# Mutating a nanobody against a Botrytis AMP-binding enzyme domain protein

The target is an AMP-binding enzyme C-terminal domain-containing protein from Botrytis.

Target sequence: MERIIAAHPEVAAVLFVGTRRPKGALLVELRNRSEDKDVFLESLWPLVEEENKPVPYIARITRYMILITDEAIPMARSVKGTIERRGTVRLYEQKLDVLSAVHA

Starting nanobody, numbered sequentially along the chain: DVQLVESGGGLVQAGGSLGLSCAASGTSSSINAMGWYRQAPGKQREMVATSTSKGTTLYADSAKGRFTISRDNAKNTVYLQMNSLKPEDTAVYYCNYLQPRRVVFFLEYWGQGTQVTVSS

Computed backbone of the complex, before any changes:
Amino acid sequence: MERIIAAHPEVAAVLFVGTRRPKGALLVELRNRSEDKDVFLESLWPLVEEENKPVPYIARITRYMILITDEAIPMARSVKGTIERRGTVRLYEQKLDVLSAVHA
Amino acid sequence: DVQLVESGGGLVQAGGSLGLSCAASGTSSSINAMGWYRQAPGKQREMVATSTSKGTTLYADSAKGRFTISRDNAKNTVYLQMNSLKPEDTAVYYCNYLQPRRVVFFLEYWGQGTQVTVSS
């Protein structure tokens, strides 16, 4: 899933988060922060929907669990610039928990 | 747009209690989460407690057993009762309102913050 979503022209980085929650989530960092988020999500959703097809229903990503990262809370990166998965998840864990609870 | 009005902060001695309230106006969403975050000097803003419109509550580990969140859905108001306060609870406490968007992930609103100071 991450590899296919990362190919989207407006995606700078993407991280799939599938643990501790009923449904999977995507963290997405946009290349252009001024991009219209509604337009972006409509362009992204067909890719997510195709990647969801082989996934069991309970683990599929819903629209409400696609989180565009805040400029103020960028994804965690190593000194080499690669995404640090655990650090990034920790930064967004509380927000993901709230989003999951709102939709439960 | 949602506007948040916070009240109830102040100075209290360690071991004391303090109640915070936050009223939301301008909202039309029946599905939402309201709660409290705090930020101490030199630290990142962190969740303290959240209550959803559907009745789910979330607490930070540091708040469990000492803090209680409650809400009045008719008034769009959330309350945080803080007991057994410690000096490390000293922070600016921010009300937070989050609602799902139709085709995007969410809208989020913040209060101006209220200072809570716990003296030893």
């Amino acid at each position: 899933m991450e590899r296919i979503i990362a190919a989207h022209p407006e995606v700078a980085a993407v991280l799939f988060v599938g643990t501790r929650r009923p449904k999977g989530a995507l963290l997405v960092e946009l290349r252009n922060r001024s991009e219209d988020k509604d337009v972006f999500l409509e362009s992204l959703w067909p890719l997510v929907e195709e990647e969801n097809k082989p996934v069991p229903y309970i683990a599929r990503i819903t629209r409400y669990m696609i989180l565009i990262t805040d400029e103020a809370i960028p994804m965690a990166r190593s000194v080499k610039g690669t995404i640090e998965r655990r650090g990034t998840v920790r930064l967004y864990e509380q927000k993901l928990d709230v989003l999951s609870a709102v939709h439960a | 747009d949602v506007q948040l009005v916070e009240s109830g902060g102040g100075l209290v001695q360690a071991g004391g209690s303090l109640g915070l309230s936050c009223a939301a106006s301008g909202t039309s969403s029946s599905i939402n989460a309201m709660g409290w975050y705090r930020q101490a000097p030199g630290k990142q803003r962190e969740m303290v407690a959240t209550s959803t419109s559907k009745g789910t509550t979330l607490y930070a580990d540091s708040a469990k057993g000492r803090f209680t969140i409650s809400r009045d859905n008719a008034k769009n108001t959330v309350y945080l009762q803080m007991n057994s306060l410690k000096p490390e609870d000293t922070a600016v406490y921010y009300c937070n309102y989050l609602q799902p968007r139709r085709v995007v992930f969410f809208l989020e609103y913040w209060g101006q913050g209220t200072q809570v100071t716990v003296s030893s």

All structures and binding effects here are computed rather than measured, so they may be mistaken.

1. What does L58A do in the binder's CDR2? Computed binding goes down, and the starting design remains the template, the design on which the next mutation is made. Leu58 rests against the target's helical Val98, whereas the alanine variant cannot be placed reliably. A lone methyl group may be too short to cover this hydrophobic spot.

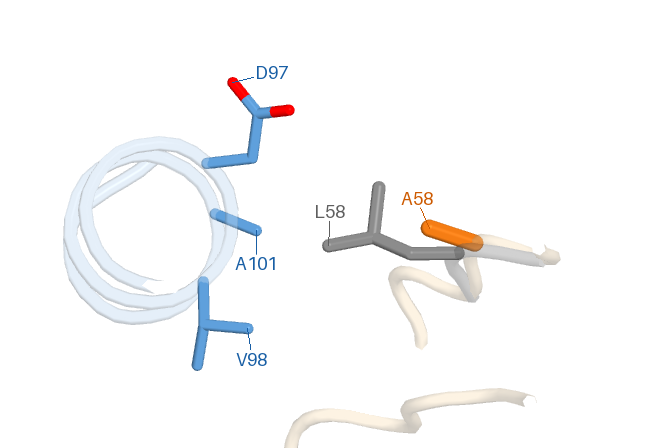
L58A laid onto the earlier pose near target Asp97, Val98 and Ala101, with the old side chain gray, the new one orange and target residues blue. The close-ups each come from a single predicted structure, whose polar contacts are dashed; the discussion ignores those that don't recur across predictions.

2. How does T52N, also in CDR2, compare with the template? It scores below it and is dropped. Thr52 lies against the target's Ala101 and Val102, both small and nonpolar. Asparagine trades threonine's methyl group for a polar amide, which probably suits them less well, though the variant's pose is too uncertain to confirm this.

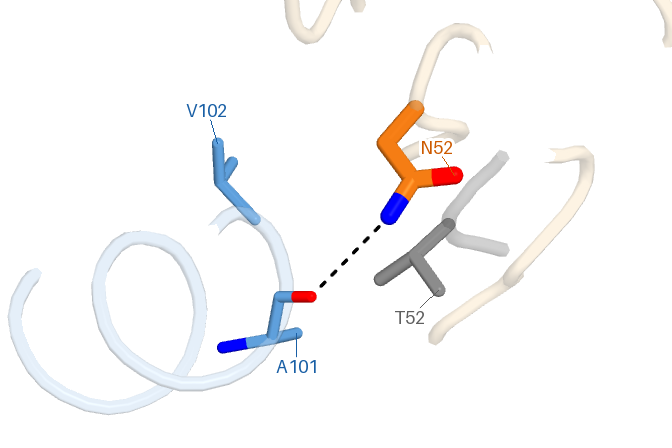
T52N beside target Ala101 and Val102.

3. What happens with L58P/L98D, which alters CDR2 and CDR3 together? The pair is predicted to diminish binding and is not kept. The binder's Leu58 and Leu98 touch the target's Val98 and Leu99 respectively, and no dependable pose emerges without them. Proline could distort the backbone, and aspartate puts a charge by a nonpolar surface, but their effects cannot be separated.

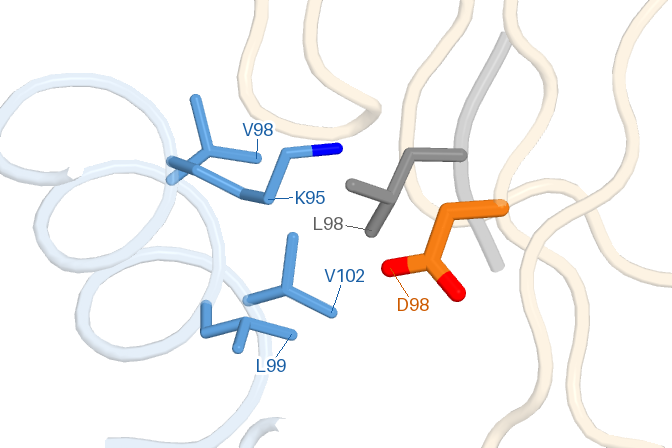
L98D with target Lys95, Val98, Leu99 and Val102.

4. And L98Q by itself? This mutation is predicted to be tolerated, with no real change, so the template stays. Gln98 gives up leucine's contact with target Leu99 and only grazes target Val98. Elsewhere, binder Val103 reaches target Leu41, while binder Phe105 leaves target Ile66. Leucine therefore seems dispensable here, at least when its replacement is uncharged.

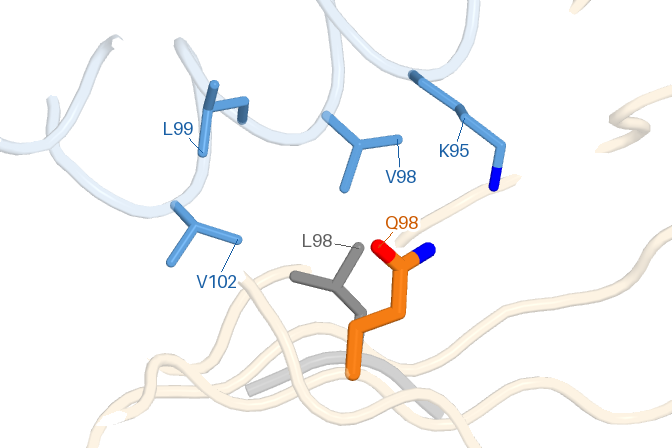
L98Q with target Lys95, Val98, Leu99 and Val102.

5. How does E108V, late in CDR3, fare? Predicted affinity falls, and Glu108 is retained. The glutamate forms a salt bridge with the target's Lys95, which the short, neutral valine cannot do. The variant has no well-defined pose, but losing that charge pair is a plausible cause.

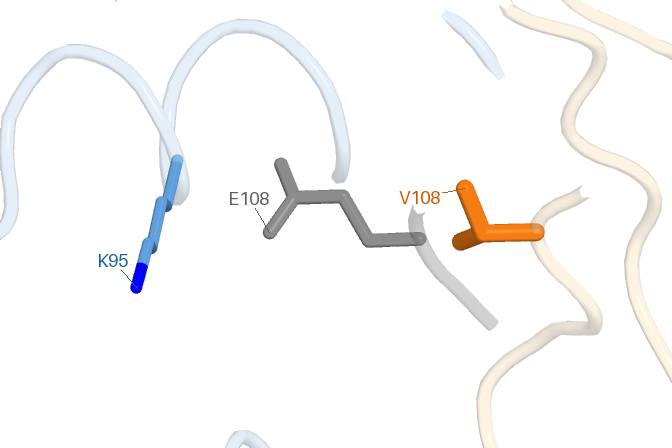
E108V next to target Lys95.

6. What is the effect of K54I in CDR2? It is predicted to be damaging and is discarded. Lys54 hydrogen-bonds to the backbone of Ala104, the last residue of the target sequence. Isoleucine has no side-chain donor for such a bond, which may explain the result, although its placement remains uncertain.

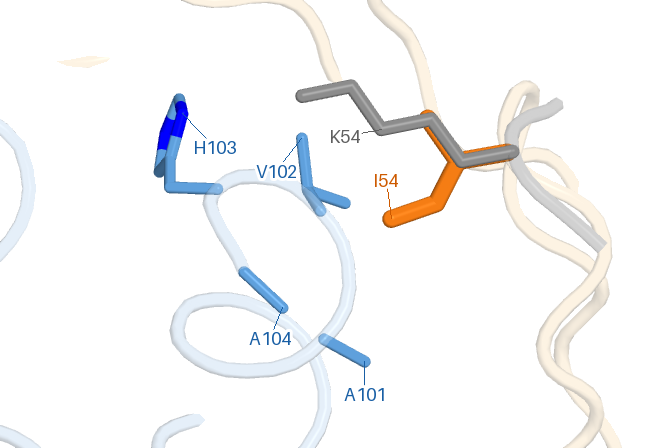
K54I near target Ala101, Val102, His103 and Ala104.

7. Where does the CDR3 mutation F106H leave the design? Computed binding is about unchanged, and the template stands. Phe106 lies on the target's Lys95 and Leu99. His106 keeps Leu99, exchanges Lys95 for Leu67 and hydrogen-bonds to the backbone of target Ile66. The binder also adds contacts with target Val102 and Glu42, while its Phe105 loses Ile66. A polar ring seems able to offset what it gives up.

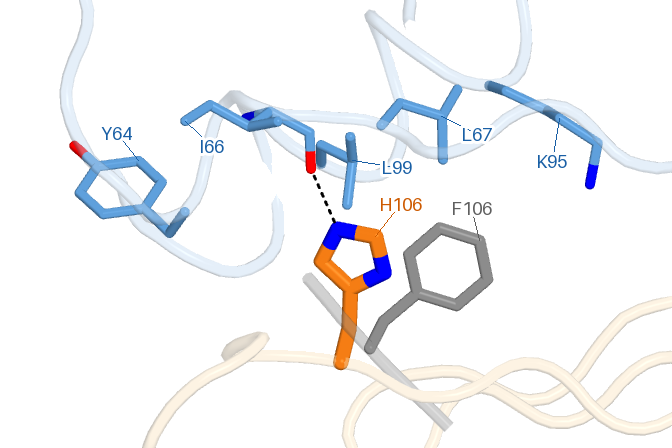
F106H among target Tyr64, Ile66, Leu67, Lys95 and Leu99.

8. What comes of V103Y/F105V, both in CDR3? The variant scores level with the template and is not adopted. Binder residue 103 moves from the target's Asp38 to Arg63. Residue 105 leaves the target strand of Ile66, Leu67 and Ile68 and touches Lys37 instead. This part of the loop appears adaptable, although one mutation could be masking the other's effect.

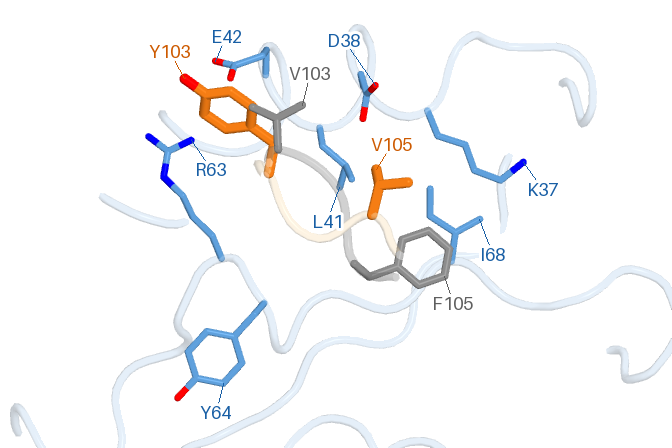
V103Y/F105V with target Lys37, Asp38, Leu41, Glu42, Arg63 and Ile68.

9. What does V104P do in the same loop? It is predicted to boost binding and becomes the new template. Pro104 touches the target's Asp38 just as valine does, and binder Val103 gains a contact with target Glu42. So small a change in contacts hardly explains the outcome. Proline restricts the backbone and may hold CDR3 in a shape that fits.

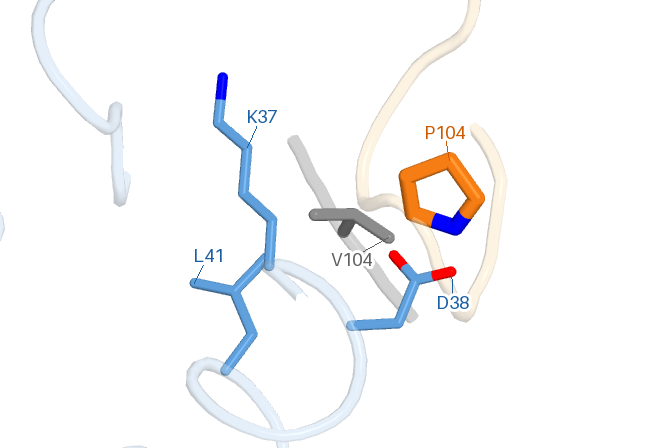
V104P near target Lys37, Asp38 and Leu41.

10. With Pro104 in place, how does F105N compare? Predicted affinity holds steady, so Phe105 stays. In this template the phenyl ring touches the target's Leu41, Arg63 and Ile66. Asn105 sits against target Arg63 and Tyr64 and hydrogen-bonds to the backbone of Arg63 and Ile66. Those bonds apparently compensate for the lost nonpolar contact.

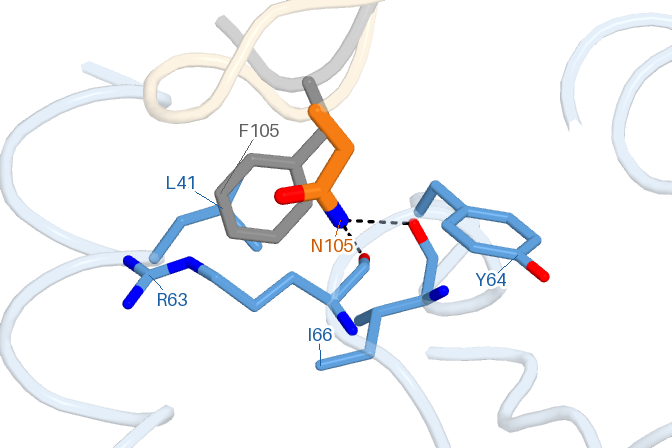
F105N with target Leu41, Arg63, Tyr64 and Ile66.

11. What about F105W? Tryptophan scores below the template and is set aside. Of phenylalanine's partners on the target, it keeps Leu41 but loses Arg63 and Ile66. The larger ring may not fit the same space, and it shows none of the backbone hydrogen bonds that asparagine makes.

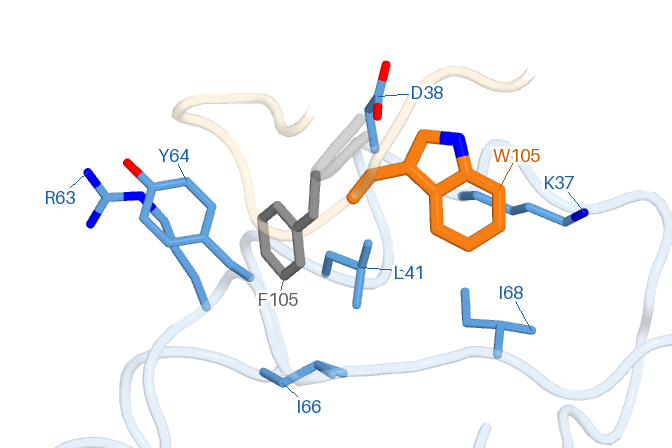
F105W with target Leu41, Arg63, Tyr64 and Ile66.

12. How does the design respond to P104Y? Computed binding goes down, and proline is kept. Tyr104 leaves the target's Asp38 for Leu41, Glu42 and Arg63, with a hydrogen bond to Glu42. Binder Arg101 gains a salt bridge with Asp38, but binder Glu108 comes near the like-charged target Asp70, and binder Ala33 and Leu58 lose target Val102 and Ala101. The local gains may not repay those shifts and the loss of proline's rigidity.

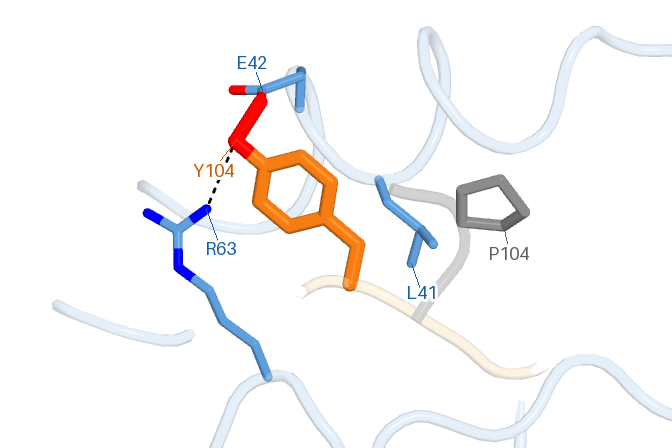
P104Y by target Leu41, Glu42 and Arg63, with the old binder laid onto the new pose.

13. What results from P104H/F106W? Together they are predicted to be damaging, and neither is carried forward. His104 moves from target Asp38 to Arg63 and pairs its backbone with that of target Tyr64. Trp106 bonds to the Tyr64 backbone and spreads over the target's Tyr64, Leu99, Val102 and His103. The binder's framework gains contacts, while its Ala33, Leu58 and Leu98 lose theirs on the target's final helix. Removing proline may again be costly, but neither mutation is isolated.

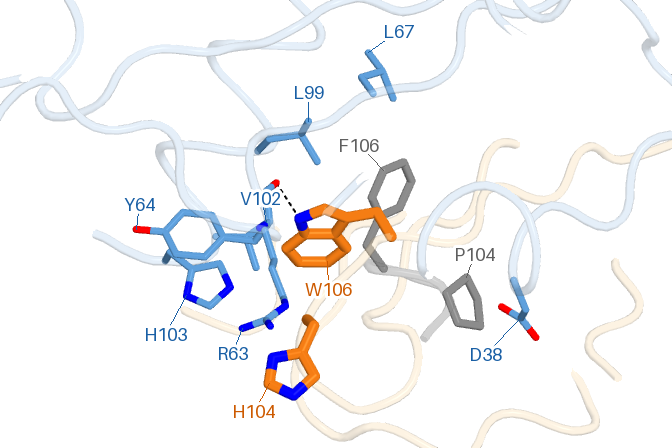
P104H/F106W with target Asp38, Arg63, Tyr64, Leu99, Val102 and His103.

14. What follows from P100L, earlier in CDR3? Predicted affinity rises, and the template now carries V104P/P100L. Pro100 touches the target's His103, whereas Leu100 meets its Tyr64. Binder framework residues Tyr37, Gln44 and Arg45 engage target Lys95, Leu91 and Ala72 respectively. Binder Leu58 leaves target Val98 and Ala101, and binder Arg102 moves away from the like-charged target Arg63. The gain may come from this broader reseating, though similar framework contacts do not rescue the variant in round 13.

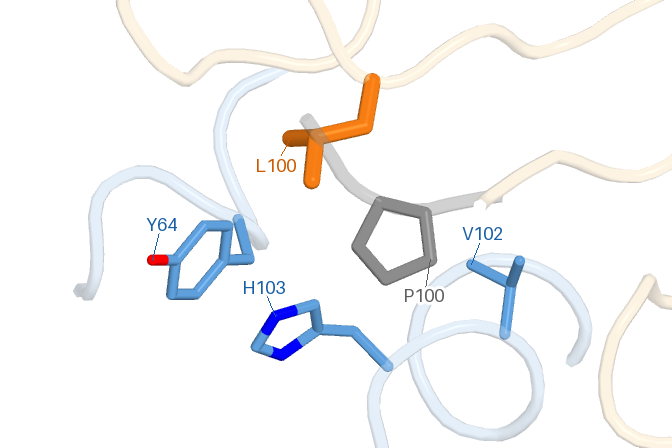
P100L near target Tyr64, Val102 and His103.

15. How does L107D in CDR3 turn out? It scores far below the template and is dropped. Leu107 leans on the target's Lys37, yet Asp107 finds no lasting partner, despite having the opposite charge to lysine. The framework contacts with target Lys95, Leu91 and Ala72 disappear, while binder Leu58 returns to target Val98 and Ala101. Leucine may help support the loop arrangement that lets the framework reach the target.

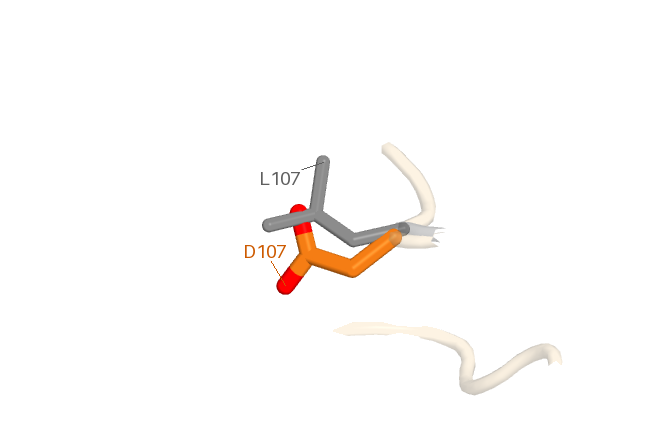
L107D, with the old binder laid onto the new pose.

16. Back in CDR2, what does L58R do? Computed binding goes down sharply, so the template is unchanged. Leu58 touches the target's Asp97 in this template. Arg58 forms salt bridges with target Glu93 and Asp97, but it also approaches the positive target Arg21, and the binder adopts a different pose. The new charge pairs probably cannot make up for the repulsion and the altered fit.

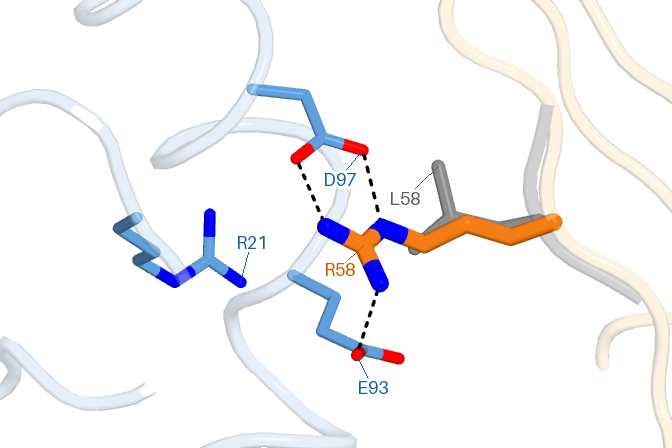
L58R with target Arg21, Glu93 and Asp97, the old binder laid onto the new pose.

17. What is the outcome of F105H? It is predicted to diminish binding, and phenylalanine remains. Phe105 now nestles among the target's Leu41, Glu42, Trp45, Arg63 and Ile66. His105 keeps Leu41 and Arg63 and adds Tyr64, but loses the others. Binder Leu58 regains target Val98, while binder Val103 loses its backbone hydrogen bond to Arg63. Histidine seems to offer neither phenylalanine's nonpolar fit nor the compensating bonds asparagine makes in an earlier template.

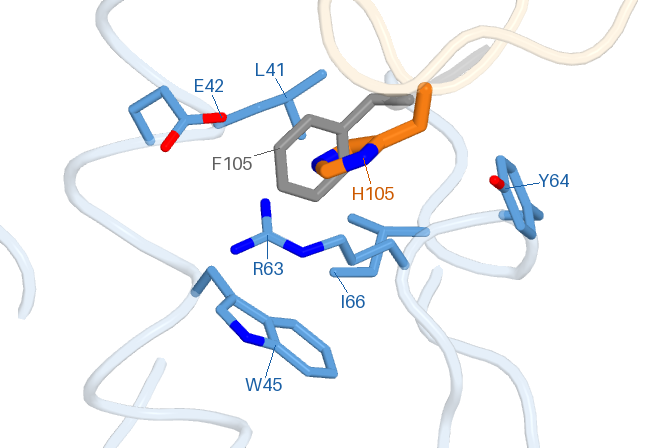
F105H among target Leu41, Glu42, Trp45, Arg63, Tyr64 and Ile66.

18. How does L58Y/V103T compare? The pair is predicted to be advantageous, and both mutations are kept. Tyr58 lies on the target's Val98 in place of leucine's contact with Asp97. Thr103 retains the backbone hydrogen bond to target Arg63 but leaves target Asp38 and Glu42. Binder Pro104 gains a backbone bond with target Tyr64, and binder Lys54 reaches target Val102. Binder Ala33 and Thr52 lose target Val102 and Ala101, and binder Met47 loses its hydrogen bond to target Gln94. Better coverage of Val98 and closer backbone pairing may both help, but the credit cannot be divided.

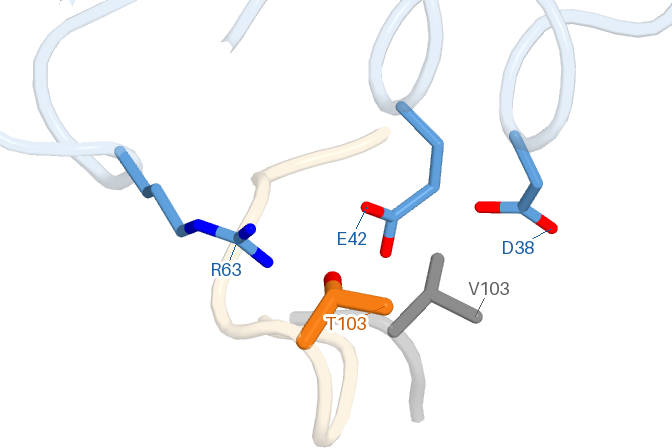
V103T near target Asp38, Glu42 and Arg63.

The best design carries L58Y/P100L/V103T/V104P. Its predicted binding is far above that of the start, and its interface is modelled with confidence.

Final sequence: DVQLVESGGGLVQAGGSLGLSCAASGTSSSINAMGWYRQAPGKQREMVATSTSKGTTYYADSAKGRFTISRDNAKNTVYLQMNSLKPEDTAVYYCNYLQLRRTPFFLEYWGQGTQVTVSS

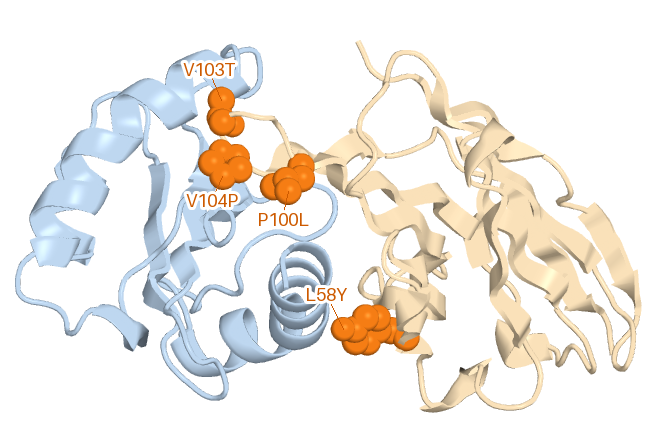
The whole final complex, with the target pale blue, the binder pale orange and side chains that differ from the start as orange spheres.

What does this target want from a binder? The predictions favor covering the nonpolar face of its final helix, at Val98, Leu99 and Val102, with the binder's Thr50, Thr52, Tyr58, Leu98 and Phe106. Position 58 appears to need a sizeable uncharged side chain and position 52 prefers threonine to asparagine, while 98 accepts glutamine and 106 accepts histidine. Polar anchors surround this patch. Binder Glu108 pairs with target Lys95, binder Arg101 pairs with target Asp38, and binder Lys54 bonds to the backbone at the target's end.

In CDR3, the predictions favor proline at 104, with the backbone of residues 103 and 104 bonding to target Arg63 and Tyr64. Phe105 fits against target Leu41, Glu42, Trp45 and Arg63, and asparagine is a tolerated alternative in an earlier template. Leucines at 100 and 107 are also favored, perhaps for loop shape, since neither is a steady contact in the final model. The framework's Tyr37, Gln44, Arg45, Met47 and Trp110 extend the interface over the target's Asp70, Ala72, Ile73, Leu91, Gln94 and Lys95.

The predictions argue against alanine at binder position 58, tyrosine at 104, tryptophan or histidine at 105, and nonpolar replacements for Lys54 or Glu108. Above all, they disfavor arginine at 58 and aspartate at 107, even though an opposite charge on the target lies near each.